# Minibinder swaps against a RelE/ParE family toxin

The target is a type II toxin-antitoxin system RelE/ParE family toxin from a Flavobacteriales bacterium.

Target sequence: MLIIKPEALEEIRQAHLWYAVQQPGLGDRSREDLRACLQFVVDNPPGFAERKKPYRAALLERFPYVVWYAIEGHDVVVYRVRHEKQRPIRRFSDR

Starting binder: MSIELLDDKTLKVEVKDKNGNIIQVIAPIENIAFVFWLLESYNDDIEAIRKKVVAKLANGKDPKEVVEEAVKEFEEEEKKEKQ

Modelled complex:
Amino acid sequence: MLIIKPEALEEIRQAHLWYAVQQPGLGDRSREDLRACLQFVVDNPPGFAERKKPYRAALLERFPYVVWYAIEGHDVVVYRVRHEKQRPIRRFSDR
Amino acid sequence: MSIELLDDKTLKVEVKDKNGNIIQVIAPIENIAFVFWLLESYNDDIEAIRKKVVAKLANGKDPKEVVEEAVKEFEEEEKKEKQ
């Protein structure tokens, strides 16, 4: 199962709103880039390196965002979605 | 697909993609329209429910009431498909 945590969803929402304001269709293209990235991750959970154990970092192909996820049993848990130039994450979950 | 209120502020939505993977989103209830928009990329059966939700929110309806109505409508549609 793929699980998107609340903090990650809010980060996805803010990114898509920013792109939607920039040009018509960028919001939809960023959604598709995210969909493709998460599809690869759910099909191949160890496919990205553990950049901060136990968290792995998957880069979107076309947009400058990183999906931070962990493998938790049979689940892939997406904790954060950050712009690749943002400051390092100090806390992955709000508790 | 399932829709569940986890508490007064938080919803959980699950869909199956074409490969049978379950995609789960946990979010504040006020983000229900965005959650459906995002999950529609995995399962386009959500489009009809999303459009109803967006219309209700545009009319100023409280997001918690919108979520509760979406749960009821989903349960009613699920019963029809089982018949």

All structures here are computer models, and all binding effects are predicted from them rather than measured.

## E14->A and Y42->R

Problem: How does the E14->A, Y42->R mutant fare against the starting binder, the initial working design?

Solution: It is predicted to fare far worse. Binder Y42 packs against target R35, whereas arginine finds no steady partner, perhaps repelled by the like charge. Binder S41 also loses its packing, and A14 gives up a faint contact with target M1.

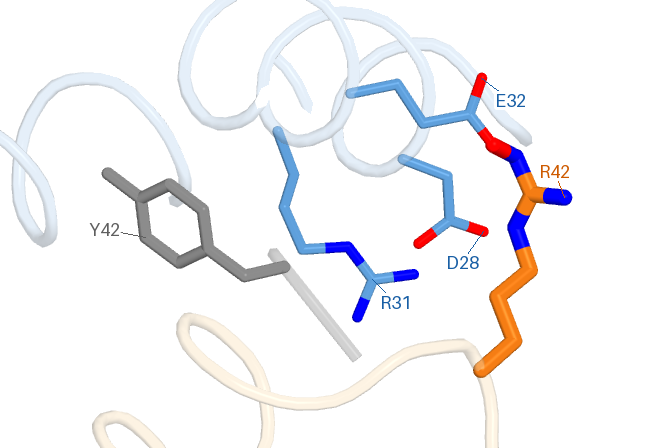
Y42->R near target D28, R31 and E32, with the old binder overlaid on the new pose (old side chain gray, new orange, target residues blue). Throughout, dashed lines are the polar contacts of just the one model drawn; only those that persist from model to model count as bonds in the text.

## D17->L, N19->K and A27->V

Problem: With D17->L, N19->K and A27->V, is binding tightened or loosened?

Solution: Loosened, the prediction suggests. Binder K19 gains a salt bridge to target D43, and V27 still touches target L9. But L17 cannot keep aspartate's hydrogen bond to target Q39, and binder N21 and I26 lose hydrogen bonds too.

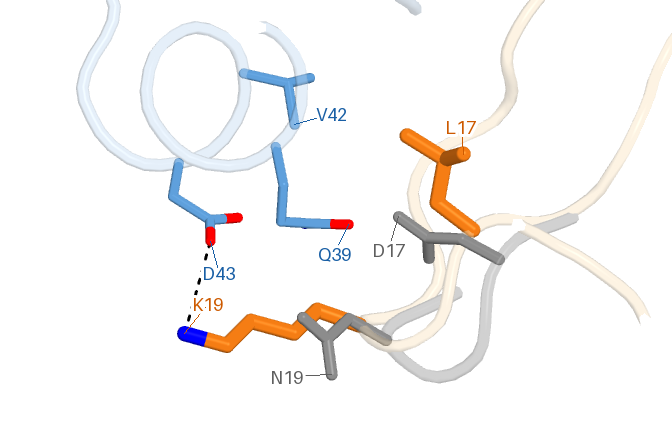
N19->K and D17->L beside target Q39, V42 and D43.

## Q24->N, V25->N and S41->R

Problem: Should the Q24->N, V25->N, S41->R mutant bind worse than the working design?

Solution: Yes, far worse by prediction. No reliable pose emerges. Binder Q24 normally pairs its backbone with target L2 and I4, while V25 covers target I4 and L9. Asparagine may suit this hydrophobic strand pairing poorly, and R41 would face target R31 and R35.

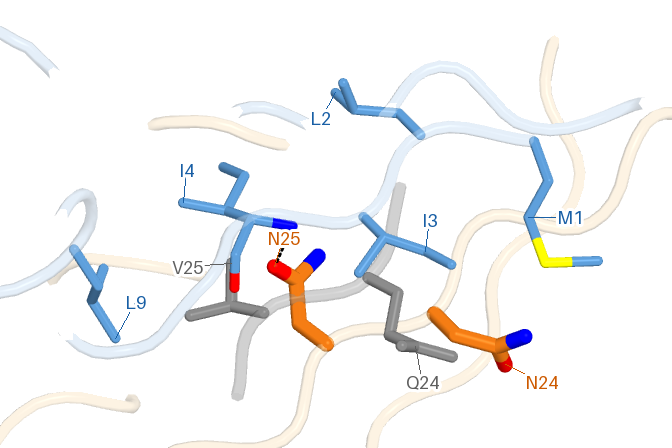
Q24->N and V25->N with target M1, L2, I3, I4 and L9.

## D17->H, I26->M and A27->L

Problem: What is the verdict on D17->H, I26->M and A27->L: tighter, looser or the same?

Solution: Much looser, as modelled. The binder's placement is too uncertain to read contacts. The original residues hydrogen-bond to target Q39, rest on target P6 and touch target L9, respectively. Leucine could crowd the space that alanine occupies.

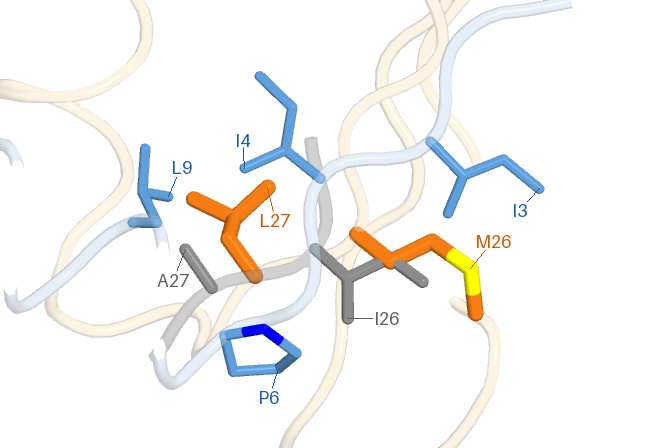
I26->M and A27->L with target I3, I4, P6 and L9.

## A27->N and W37->F

Problem: Do A27->N and W37->F make the binder stick better?

Solution: No, predicted binding is far worse. N27 puts a polar group against hydrophobic target L9, and neighboring binder I26 loses its backbone bond to target I4. In the binder's helix, the smaller ring of F37 keeps target H16 and R31 but misses G27.

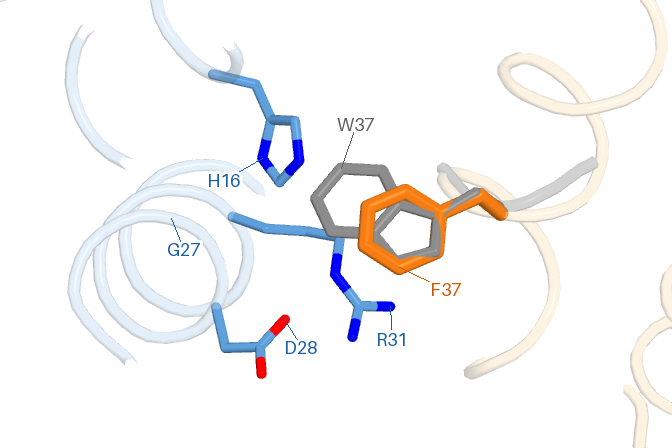
W37->F beside target H16, G27, D28 and R31.

## I22->V and N31->V

Problem: How does the I22->V, N31->V mutant compare with the working design?

Solution: It is predicted to fare about equally. Binder V22 preserves isoleucine's packing on target M1 and backbone bond to L2. In a binder loop, V31 settles against target R13, which asparagine only grazes, with no evident benefit.

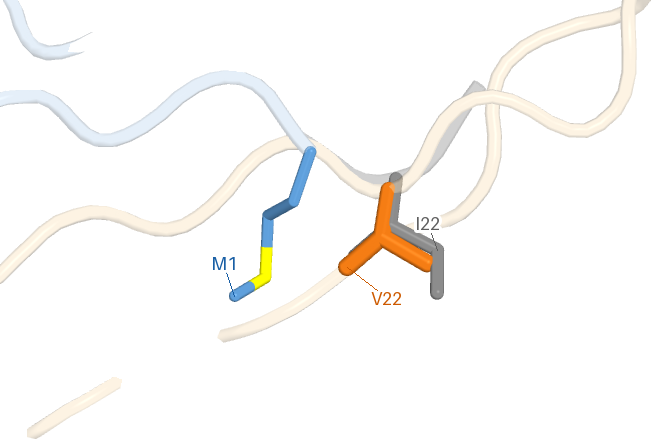
I22->V next to target M1.

## I22->V, N31->Y and E40->M

Problem: Do I22->V, N31->Y and E40->M tighten or loosen binding?

Solution: Seemingly neither, in the model. Binder V22 again keeps its contacts, and M40, like glutamate, only brushes target R31. Binder Y31 packs against and hydrogen-bonds to target E10 and R13. The contacts do not explain why this brings no gain.

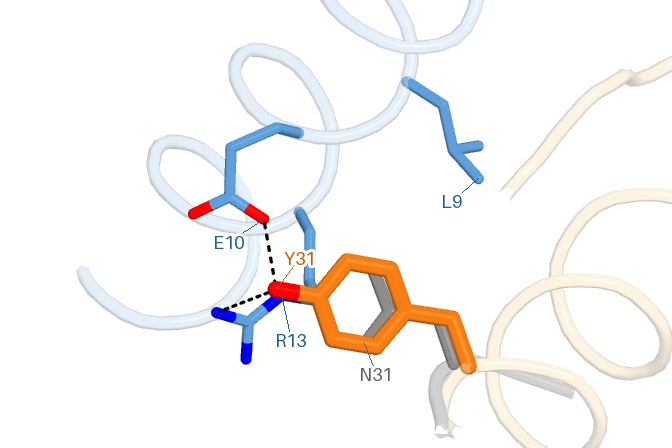
N31->Y beside target L9, E10 and R13.

## N31->M and W37->E

Problem: Would N31->M with W37->E be expected to weaken binding?

Solution: Yes, it is predicted to be worse. Binder M31 reaches target L9 and R13, and E37 forms a salt bridge with target R31. However, tryptophan's contacts with target H16 and G27 disappear. A charge may suit this packing site less well than a hydrophobic side chain.

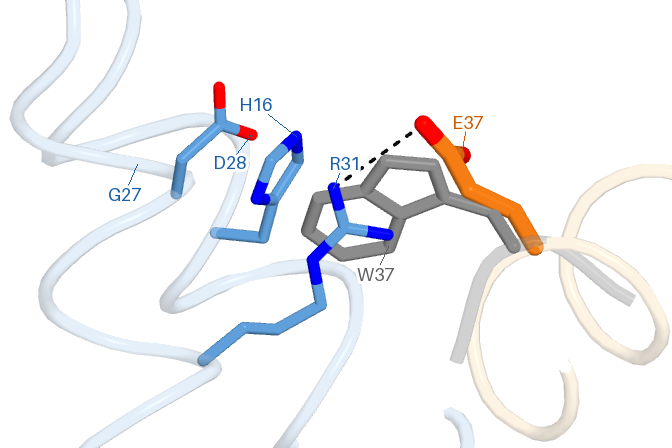
W37->E with target H16, G27, D28 and R31.

## I26->M and S41->A

Problem: Tighter, looser or the same with I26->M and S41->A?

Solution: About the same, by prediction. Binder M26 stays on target P6, though its backbone bond to I4 lapses. Binder A41 packs against target R31 and R35 just as serine does, suggesting that the hydroxyl is dispensable.

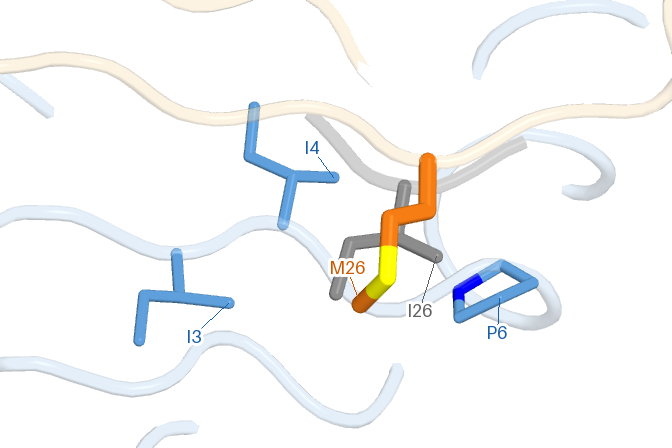
I26->M beside target I3, I4 and P6.

## N21->K and W37->L

Problem: Do N21->K and W37->L improve the hold on the target?

Solution: No, predicted binding stays roughly level. Binder K21 trades a hydrogen bond to target D43 for one to the backbone of target V42. Binder L37 packs only against target R31, which binder L38 now touches too, so the large tryptophan ring appears replaceable.

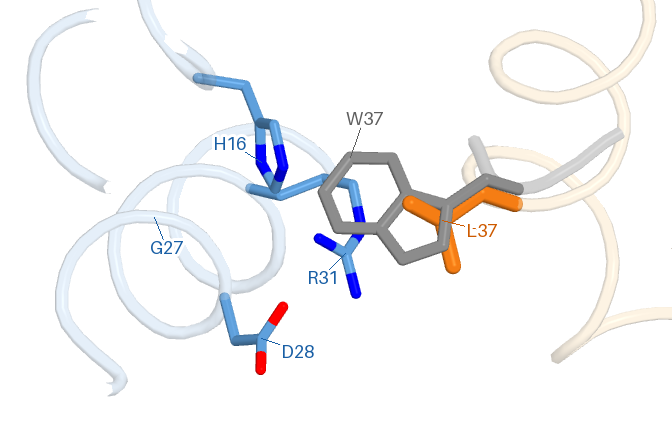
W37->L near target H16, G27, D28 and R31.

## W37->H and S41->Y

Problem: How does the W37->H, S41->Y mutant fare?

Solution: It is predicted to fare worse. Binder H37 hydrogen-bonds to target R31 but loses H16 and G27, while Y41 keeps target R35 and loses R31. Since leucine tolerably sheds the same packing at 37, histidine's polarity or tyrosine's bulk may be the trouble.

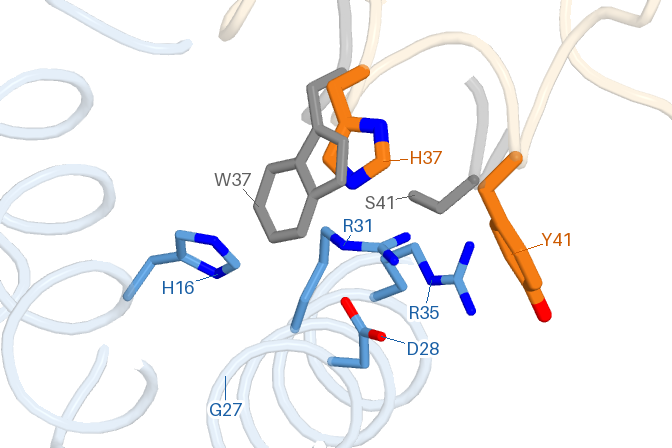
W37->H and S41->Y with target H16, G27, D28, R31 and R35.

## E14->L and F34->I

Problem: Is binding tightened or loosened by E14->L and F34->I?

Solution: Greatly loosened, going by the model. Binder F34 spans target L9, I12, R13 and H16. Isoleucine misses I12, and binder W37 and S41 each shed a contact, suggesting that the ring helps seat the helix. Binder L14, like glutamate, scarcely meets target M1.

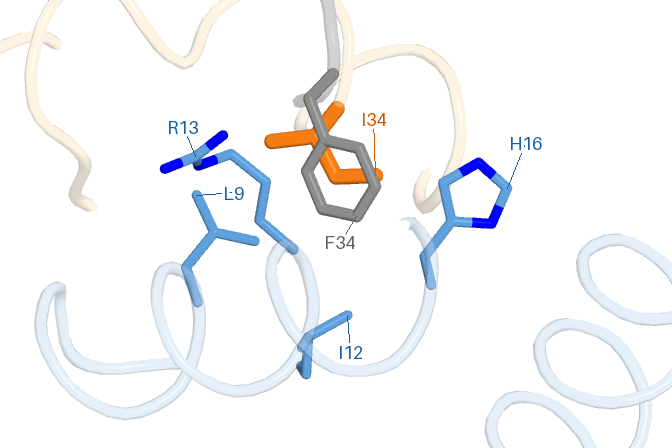
F34->I among target L9, I12, R13 and H16.

## W37->L and Y42->F

Problem: Should the W37->L, Y42->F mutant bind worse than the working design?

Solution: No, it is predicted to bind better, and it becomes the working design. Binder L37 again packs only against target R31. Binder F42 keeps target R35 and adds target L38, while binder I23 gains target V42. Dropping the hydroxyl plausibly lets the ring settle against a hydrophobic surface, though neither swap is tested alone.

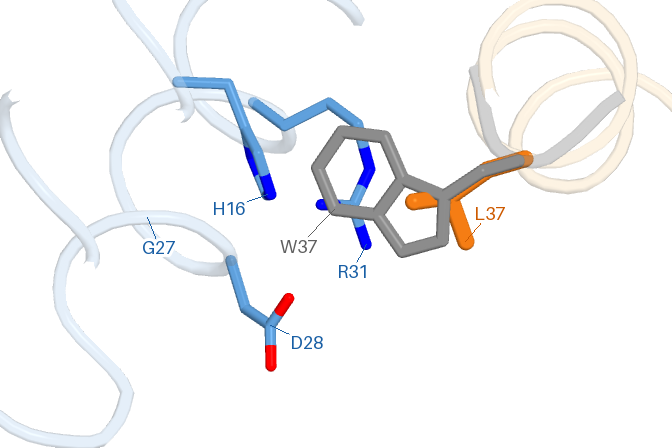
W37->L alongside target H16, G27, D28 and R31.

## I26->K, S41->K and F42->Y

Problem: What is the verdict on I26->K, S41->K and F42->Y?

Solution: Looser, as computed. Binder K26 loses the backbone bond to target I4 and most contact with P6. Binder K41 forms a salt bridge with target E32 but sits near positive R35. The restored Y42 hydrogen-bonds to target Q39 instead of packing on R35 and L38. Polar gains apparently fail to repay lost packing.

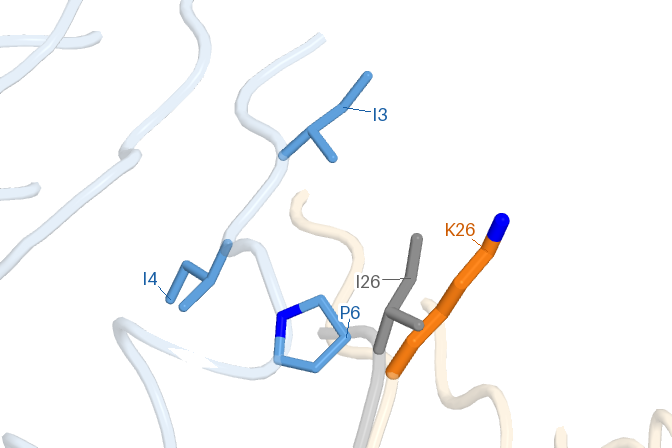
I26->K near target I3, I4 and P6.

## L11->F and A27->G

Problem: Do L11->F and A27->G make the binder stick better?

Solution: No, predicted binding hardly moves. Binder position 11 has no lasting target contact with either residue. Binder G27 only skims target L9, so alanine's methyl group seems to contribute little.

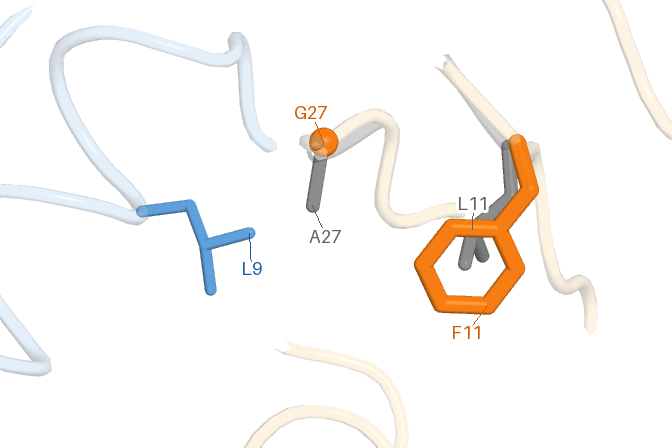
A27->G and L11->F, shown with target L9.

## I23->Y, I26->L and F34->W

Problem: How does the I23->Y, I26->L, F34->W mutant compare with the working design?

Solution: It is predicted to fare worse. Binder Y23 keeps target L2 and V42, but L26 loses the backbone bond to target I4, and the larger W34 loses target H16. Hydrogen bonds from binder D17 and N19 also vanish, leaving no single cause.

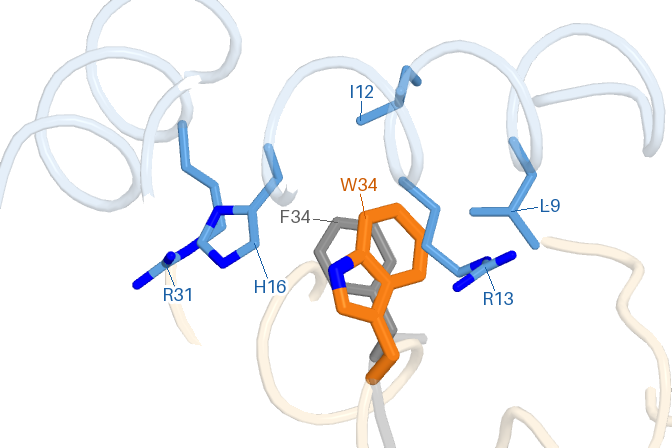
F34->W among target L9, I12, R13, H16 and R31.

## N19->V, I23->L and L38->I

Problem: With N19->V, I23->L and L38->I, does binding tighten or loosen?

Solution: It loosens, by the look of the model. Binder V19 cannot hydrogen-bond to target D43, and the differently branched L23 keeps target L2 but loses V42. Binder I38 adds target I12 to its contact with R31, apparently too little to compensate.

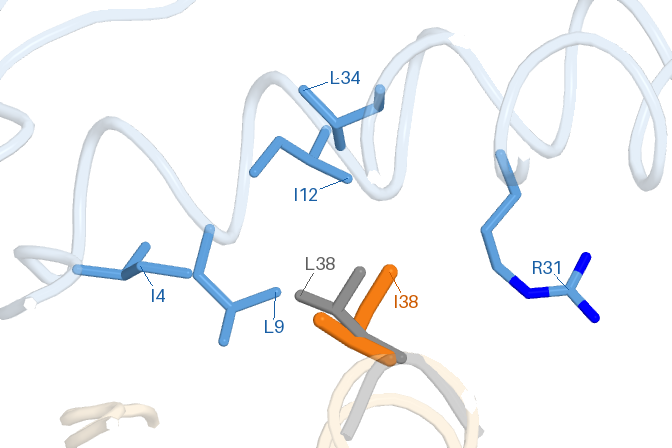
L38->I with target I4, L9, I12, R31 and L34.

## D17->T, N31->M and F42->P

Problem: Should D17->T, N31->M and F42->P leave binding worse?

Solution: Yes, far worse in the prediction. Binder P42 loses the ring's contacts with target R35 and L38, and proline may distort the helix. Binder T17 loses the bond to target Q39. Although M31 gains target L9 and R13, binder I26 and A27 lose their hold.

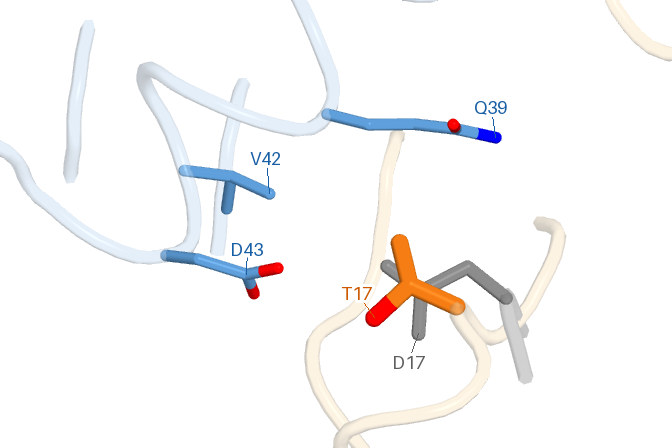
D17->T near target Q39, V42 and D43.

## I22->P, P28->A and S41->D

Problem: Tighter, looser or the same with I22->P, P28->A and S41->D?

Solution: Tighter, by prediction, so this mutant becomes the working design. Binder P22 retains the packing on target M1 and backbone bond to L2, and position 28 still has no steady contact. Binder D41 packs against target R31 and R35, where serine now touches only R35, and forms a salt bridge with R31. Binder N31, F34 and L38 gain contacts, while D17 and N19 lose hydrogen bonds. Charge matching is a plausible explanation, but no swap is isolated.

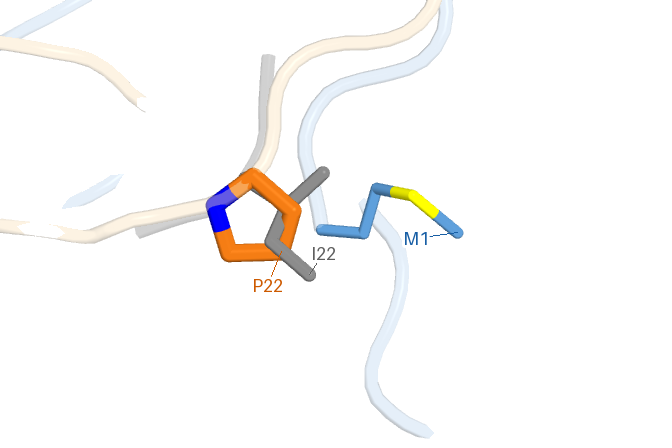
I22->P beside target M1.

## What this target wants

The best design overall, predicted to bind better than the start, carries I22->P, P28->A, W37->L, S41->D and Y42->F.

Final binder: MSIELLDDKTLKVEVKDKNGNPIQVIAAIENIAFVFLLLEDFNDDIEAIRKKVVAKLANGKDPKEVVEEAVKEFEEEEKKEKQ

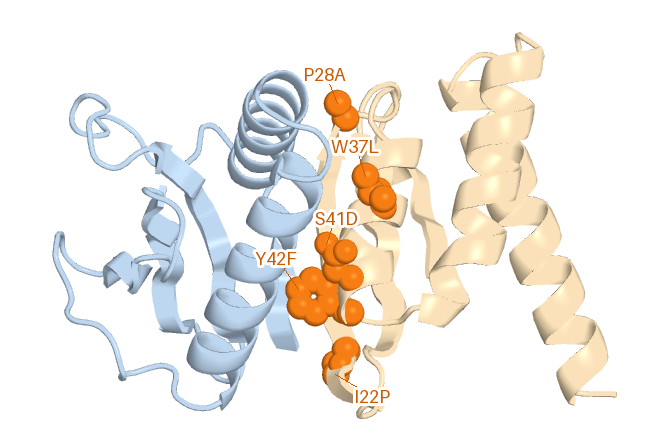
The whole final complex, with the target pale blue, the binder pale orange and side chains that differ from the start as orange spheres.

The predictions favor a binder strand, positions 22 to 27, paired with target L2 and I4. Keep Q24, hydrophobic side chains at 23, 25 and 26, and a small one at 27. Position 22 accepts isoleucine, valine or proline.

On the binder's helix, they favor phenylalanine at 34 against target L9, I12, R13 and H16, leucine at 37 and 38, aspartate at 41 facing target R31 and R35, and phenylalanine at 42 against target R35 and L38.

They disfavor designs with positive charge at binder 41 or 42, proline at 42, glutamate or histidine at 37, asparagine or lysine in the strand's hydrophobic positions, or anything larger than alanine at 27. These swaps all come in combinations, so each individual preference remains an inference.